Researcher: What is the target, and where does the binder sit?

Modeller: It is the uncharacterized WD repeat-containing protein L84 of Acanthamoeba polyphaga mimivirus, possibly just one domain. A 94-residue minibinder pairs its first strand with a strand near the target's N-terminus and covers neighbouring strands and loops. Every structure and binding effect here is predicted rather than measured.

Researcher: The target sequence is: MLTDRKFVVKTTLDLQDDISSVCCSPCNRYIIIASGNNCQHIYYLCATNLEILFKFKAHDDSIVHLVSTLDGKYIVSSGLDGLIKIWNFKTANLANVLPKRDVRRMKFDVMENMWLDIAESIDISFDEIWQS

The starting binder is: RRIFLIVYERGSLLLIRLDRERMRIEALNFAPNGRILFEREYDARRRDRDRDDRDFRRDRALTRLFRLMRAGRVTQEAIVDFANRIAEDVERRQ

The two are predicted to dock like this:
């Protein structure tokens, strides 16, 4: 017979604020969201019960993209404040800021294309940072 | 105005946005890396009169959710039921 396990909802979270971006940690223990007032905050949620474990303000305007690096060591966020920020995943300490205002404009103009190219653009920036 | 984040057993995520003022429902399915896998939008005023493409049961579940939205009585159970039907529909199409 066929499987019916794929239709099972595990848990839900009802939020007051919108969510502008979502990703999961590579370890599958955390769900990371951009939410809060004007979506300026990064929240760590327990993947099992969606409990808010930790939150902090990440940008001075709405976060538009949020991604965890493949190795699980960093979170990369971009905001309408024109900044791309790289956060240590475990400590939530700011590890780097990429001062690319022109990159901010390009992301606004080609939003759907940025979704397809974001990892490659971010990887290029990470390579530059790592070389330092 | 109401935001629900849903985790499926396989780890994908569904974000449901209910806009009662516009009577609009948006459903976004996310991969773990945050990429949108599919996006659906339903508007109570803008209906699809051609039912050749759709199952009546999906339409009834969606209609029920709109009625609960209008009454201000959306429950977690209604959201879970809607999310499960979206998952069933996605599975059937693939």
């Amino acid at each position: 017979m066929l499987t019916d396990r794929k239709f099972v909802v595990k848990t839900t979270l009802d939020l007051q604020d919108d969510i502008s971006s979502v990703c999961c940690s590579p370890c599958n223990r955390y769900i990371i969201i951009a939410s809060g007032n004007n979506c300026q905050h990064i929240y760590y949620l327990c993947a099992t019960n969606l409990e808010i474990l930790f939150k902090f303000k990440a940008h001075d305007d709405s976060i538009v993209h949020l991604v965890s690096t493949l190795d699980g060591k960093y979170i990369v966020s971009s905001g309408l404040d024109g900044l791309i920020k790289i956060w240590n995943f475990k400590t939530a300490n700011l590890a780097n800021v990429l001062p690319k205002r022109d990159v901010r404009r390009m992301k606004f103009d080609v939003m759907e294309n940025m979704w397809l190219d974001i990892a490659e653009s971010i990887d290029i920036s990470f390579d530059e940072i790592w070389q330092s | 105005r109401r935001i629900f984040l849903i985790v499926y057993e396989r780890g994908s995520l569904l974000l449901i946005r209910l806009d009662r003022e516009r009577m609009r429902i948006e459903a976004l399915n996310f991969a773990p890396n945050g990429r949108i896998l599919f996006e659906r939008e339903y508007d109570a005023r803008r209906r699809d009169r051609d039912r050749d493409d759709r199952d009546f049961r999906r339409d009834r579940a969606l209609t029920r959710l709109f009625r609960l939205m209008r009454a201000g009585r959306v429950t977690q159970e209604a959201i879970v039921d809607f999310a499960n039907r979206i998952a069933e529909d996605v599975e059937r199409r693939q």

What does R10N do, at a binder loop position with no lasting target contact?

Modeller: Computed binding stays about level. The asparagine hydrogen-bonds to the backbone of target D4 and K6 and lies against F7, but these contacts bring no evident gain. The start remains our working design.

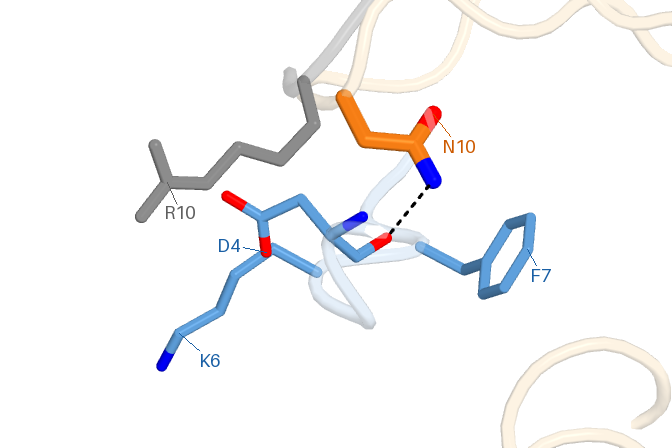
R10N is shown with target D4, K6 and F7, with the old side chain gray, the new one orange and target residues blue. The close-ups each come from a single predicted structure, whose polar contacts are dashed; the description keeps to bonds found in a majority of the models.

Researcher: Binder F30, in the third strand, rests on target V22. What about F30K?

Modeller: It is predicted to be tolerated, without benefit, so F30 stays. Lysine hydrogen-bonds to target S132 and the V22 backbone, perhaps offsetting the lost nonpolar contact.

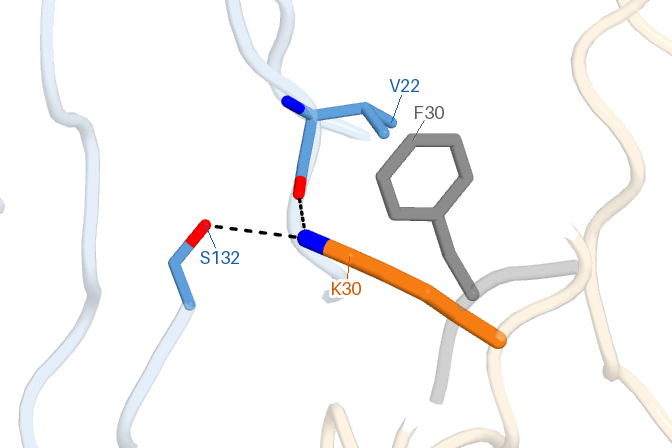
F30K is shown with target V22 and S132.

Researcher: And E9A? That loop glutamate touches target V8, and their backbones share a hydrogen bond.

Modeller: The predicted effect is neutral, and E9 stays. Alanine preserves both interactions, suggesting that they need little of the side chain.

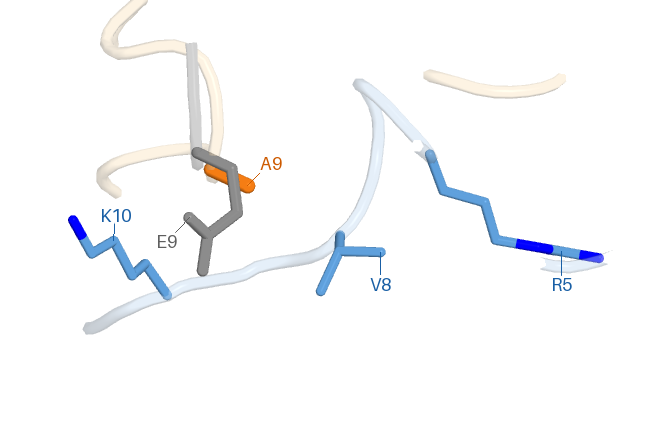
E9A appears beside target R5, V8 and K10.

Researcher: N29L changes a third-strand residue that has no consistent partner on the target. How does it fare?

Modeller: This replacement is expected to enhance affinity, and it enters the working design. Leucine reaches target F7, whose aromatic ring probably suits a hydrocarbon neighbour better than a polar amide.

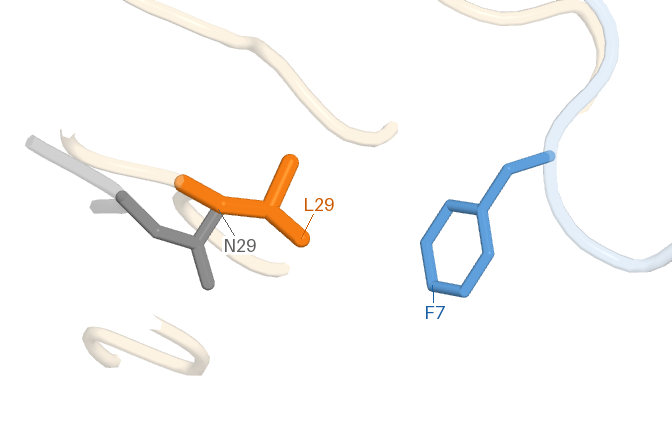
N29L is shown with target F7.

Researcher: Binder G34, in a loop, only grazes target C24. What happens with G34F?

Modeller: Computed binding goes up greatly. The ring lies across target V22, C23 and C24, likely covering a nonpolar stretch of strand that glycine leaves exposed. The working design now carries L29 and F34.

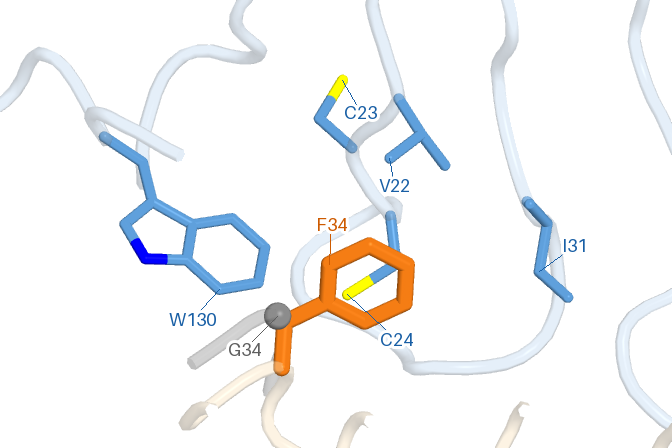
G34F appears with target V22, C23, C24, I31 and W130.

Researcher: In the binder's third helix, E91 touches target F7 and hydrogen-bonds to the K6 and F7 backbone. What of E91Q?

Modeller: Predicted affinity is much the same, so E91 stays. Glutamine hydrogen-bonds to target T3 and the D4 and R5 backbone, and contacts R5 through F7, while binder L29 loses F7. A negative charge seems dispensable here.

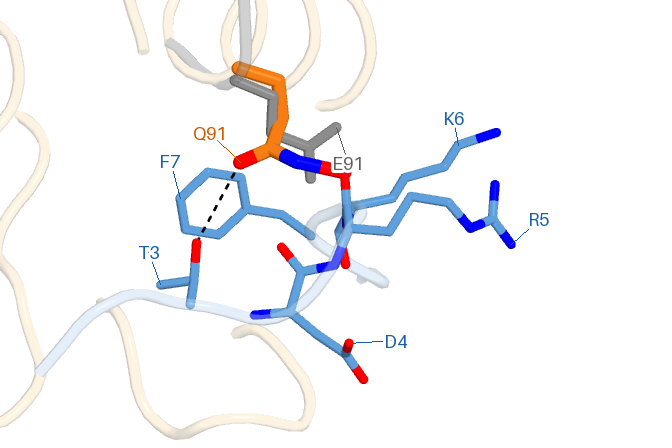
E91Q is shown with target T3 through F7.

Researcher: And E91R, replacing that same glutamate beside target K6 and F7?

Modeller: The predicted effect is negative, and the mutant is set aside. Arginine still touches F7 and bonds to the target D4 backbone, but the salt bridge from binder R1 to target D18 disappears. Since neutral glutamine is tolerated, positive charge near target R5 and K6 may be the problem.

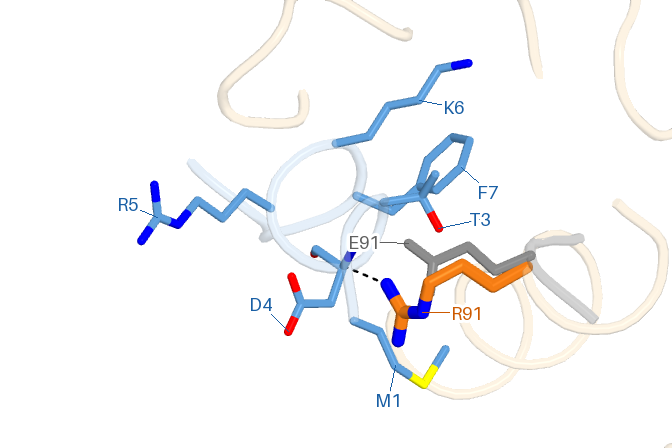
E91R appears with target residues including D4, R5, K6 and F7.

Researcher: What about R1N, at the binder's terminal arginine, which makes that bridge to target D18?

Modeller: Computed binding hardly moves, and R1 is retained. Asparagine hydrogen-bonds to D18 instead, which may be an adequate substitute.

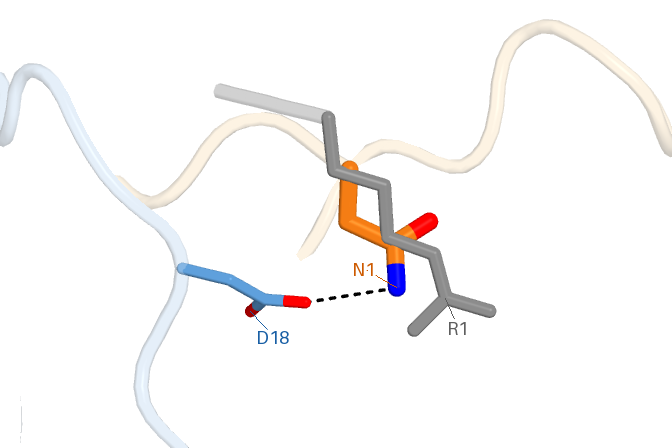
R1N is shown with target D18.

Researcher: Binder F34 covers target V22, C23 and C24. How does F34R compare?

Modeller: It is expected to reduce affinity, so F34 stays. Of those three, arginine keeps only C24, and binder I3 also loses its backbone bond to target L15. Together with the glycine result, this suggests that the patch favors nonpolar bulk over size alone.

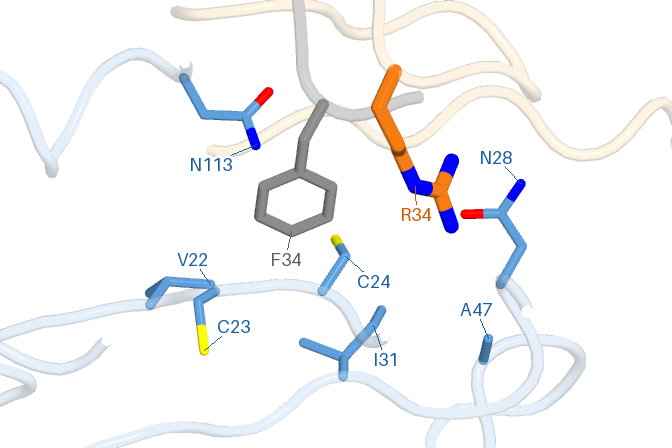
F34R appears with target residues including V22, C23 and C24.

Researcher: First-strand V7 pairs with the backbone of target K10 and T11 and nestles against T11 and L50. What does V7H do?

Modeller: It is predicted to be severely damaging, and V7 stays. Histidine retains the pairing and the L50 contact, and even bonds to the target A47 backbone, while binder L5 loses L50. A larger, polar ring probably fits poorly in a space suited to compact, strand-favoring valine.

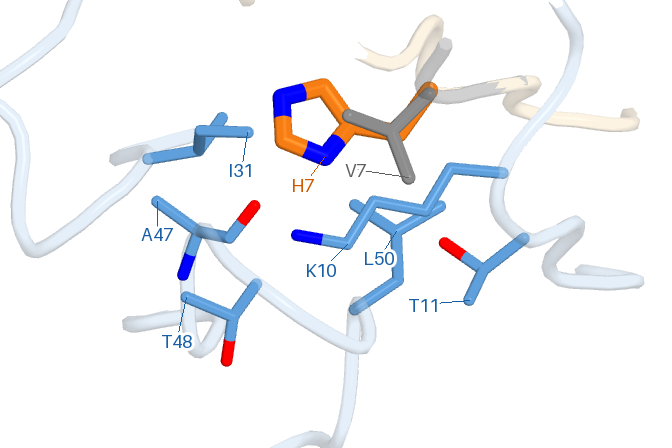
V7H is shown with target residues including K10, T11, A47 and L50.

Researcher: The binder's C-terminal Q94 hydrogen-bonds to target K6. And with Q94K?

Modeller: Little change in affinity is expected, so Q94 remains. The hydrogen bond gives way to two neighbouring positive charges, which a mobile chain end may accommodate cheaply.

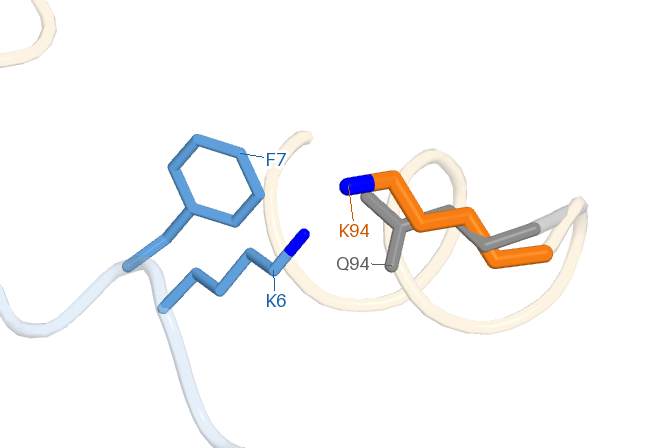
Q94K appears beside target K6 and F7.

Researcher: Binder F4, in the first strand, leans on target D14. What follows from F4G?

Modeller: Computed binding goes down sharply, so F4 is kept. Glycine merely brushes target L13, and binder L5 loses contact with target L15 and L50. Removing the ring sacrifices contact surface, and glycine's flexibility probably loosens the pairing strand.

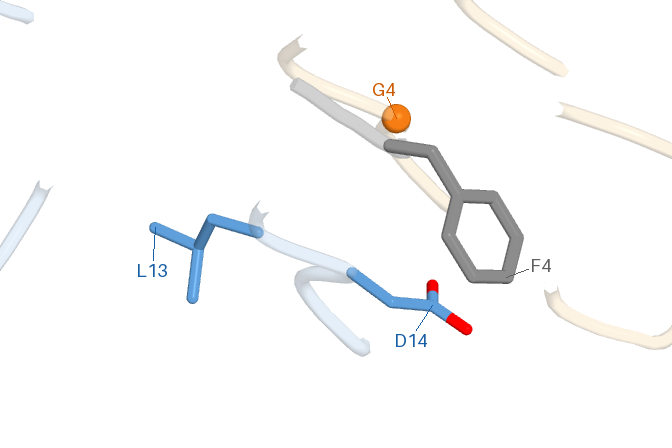
F4G is shown with target L13 and D14.

Researcher: How about P32H, where the loop proline only skims target C24 and N28?

Modeller: The predicted effect is negligible, and P32 stays. Histidine makes equally faint contact with both, so neither side chain seems to contribute much in this design.

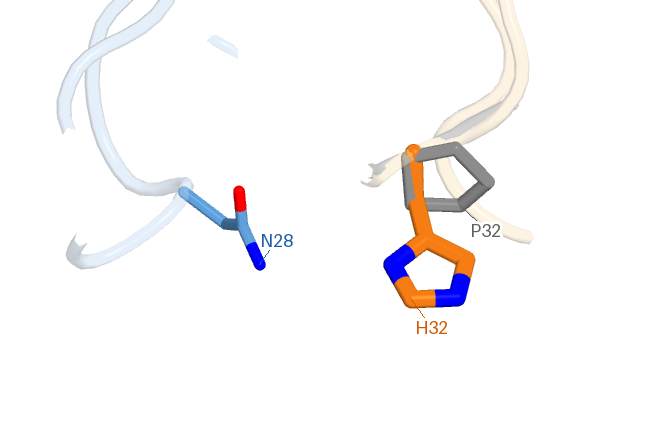
P32H appears beside target N28.

Researcher: Binder V90, in the third helix, touches target F7. What does V90W give?

Modeller: Modelled affinity is about unchanged, so V90 remains. Tryptophan also meets F7, but binder L37 loses it, so the extra bulk may simply trade one contact for another.

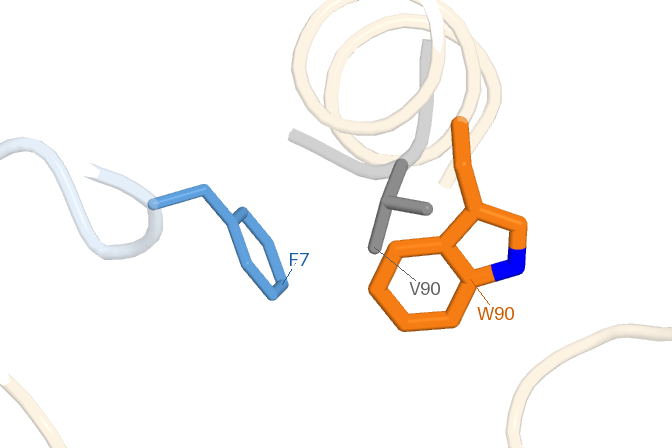
V90W is shown with target F7.

Researcher: First-strand I3 pairs with the backbone of target L15 and contacts L15, D18 and I19. What about I3S?

Modeller: This replacement is predicted to be advantageous and joins the working design. Serine pairs with the target D17 backbone instead, stays against D18 and I19, and hydrogen-bonds to D18 and the I19 backbone. A small hydroxyl side chain plausibly suits this acidic loop better than a bulky hydrocarbon.

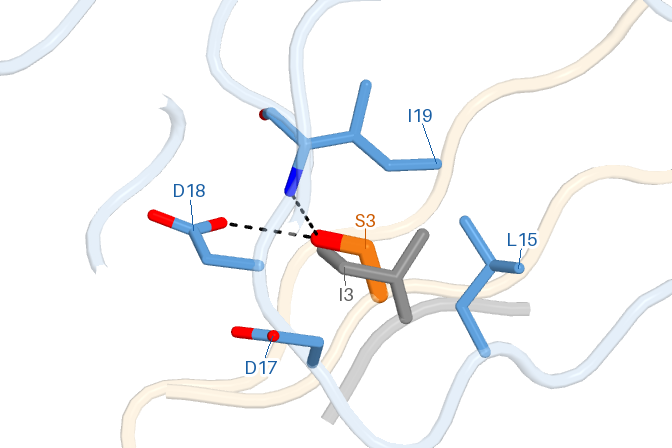
I3S appears with target L15, D17, D18 and I19.

Researcher: Which mutant ranks highest overall?

Modeller: The one combining I3S, N29L and G34F. Its computed binding is far better than the start's, and its interface is confidently predicted. Its sequence is: RRSFLIVYERGSLLLIRLDRERMRIEALLFAPNFRILFEREYDARRRDRDRDDRDFRRDRALTRLFRLMRAGRVTQEAIVDFANRIAEDVERRQ

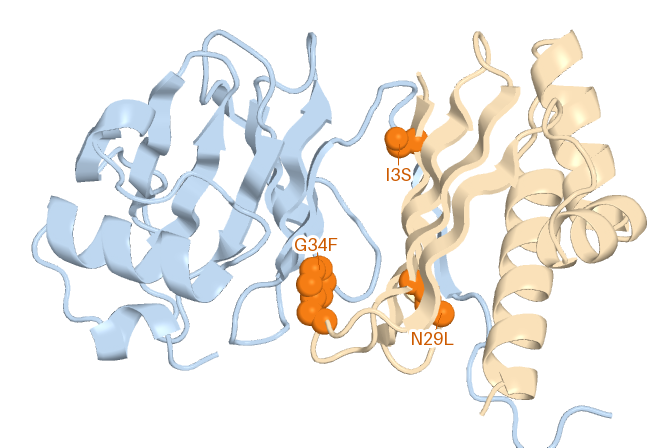
The whole final complex shows the target in pale blue and the binder in pale orange, with side chains that differ from the start as orange spheres.

Researcher: So what does this target want from a binder?

Modeller: The predictions favor a well-ordered first strand paired along the target backbone, with substantial bulk at binder position 4, such as phenylalanine, and a compact nonpolar residue at 7. Around that strand, they favor a small hydrogen-bonding residue at 3 for target D18 and I19, a hydrophobic one at 29 for target F7, and an aromatic ring at 34 over target V22 through C24.

They disfavor glycine at binder position 4, histidine at 7, glycine or arginine at 34, and arginine at 91, where glutamate or glutamine serves. Binder positions 1, 9, 10, 30, 32, 90 and 94 accept the replacements tried without predicted gain, so extra contacts alone are no assurance of better computed binding.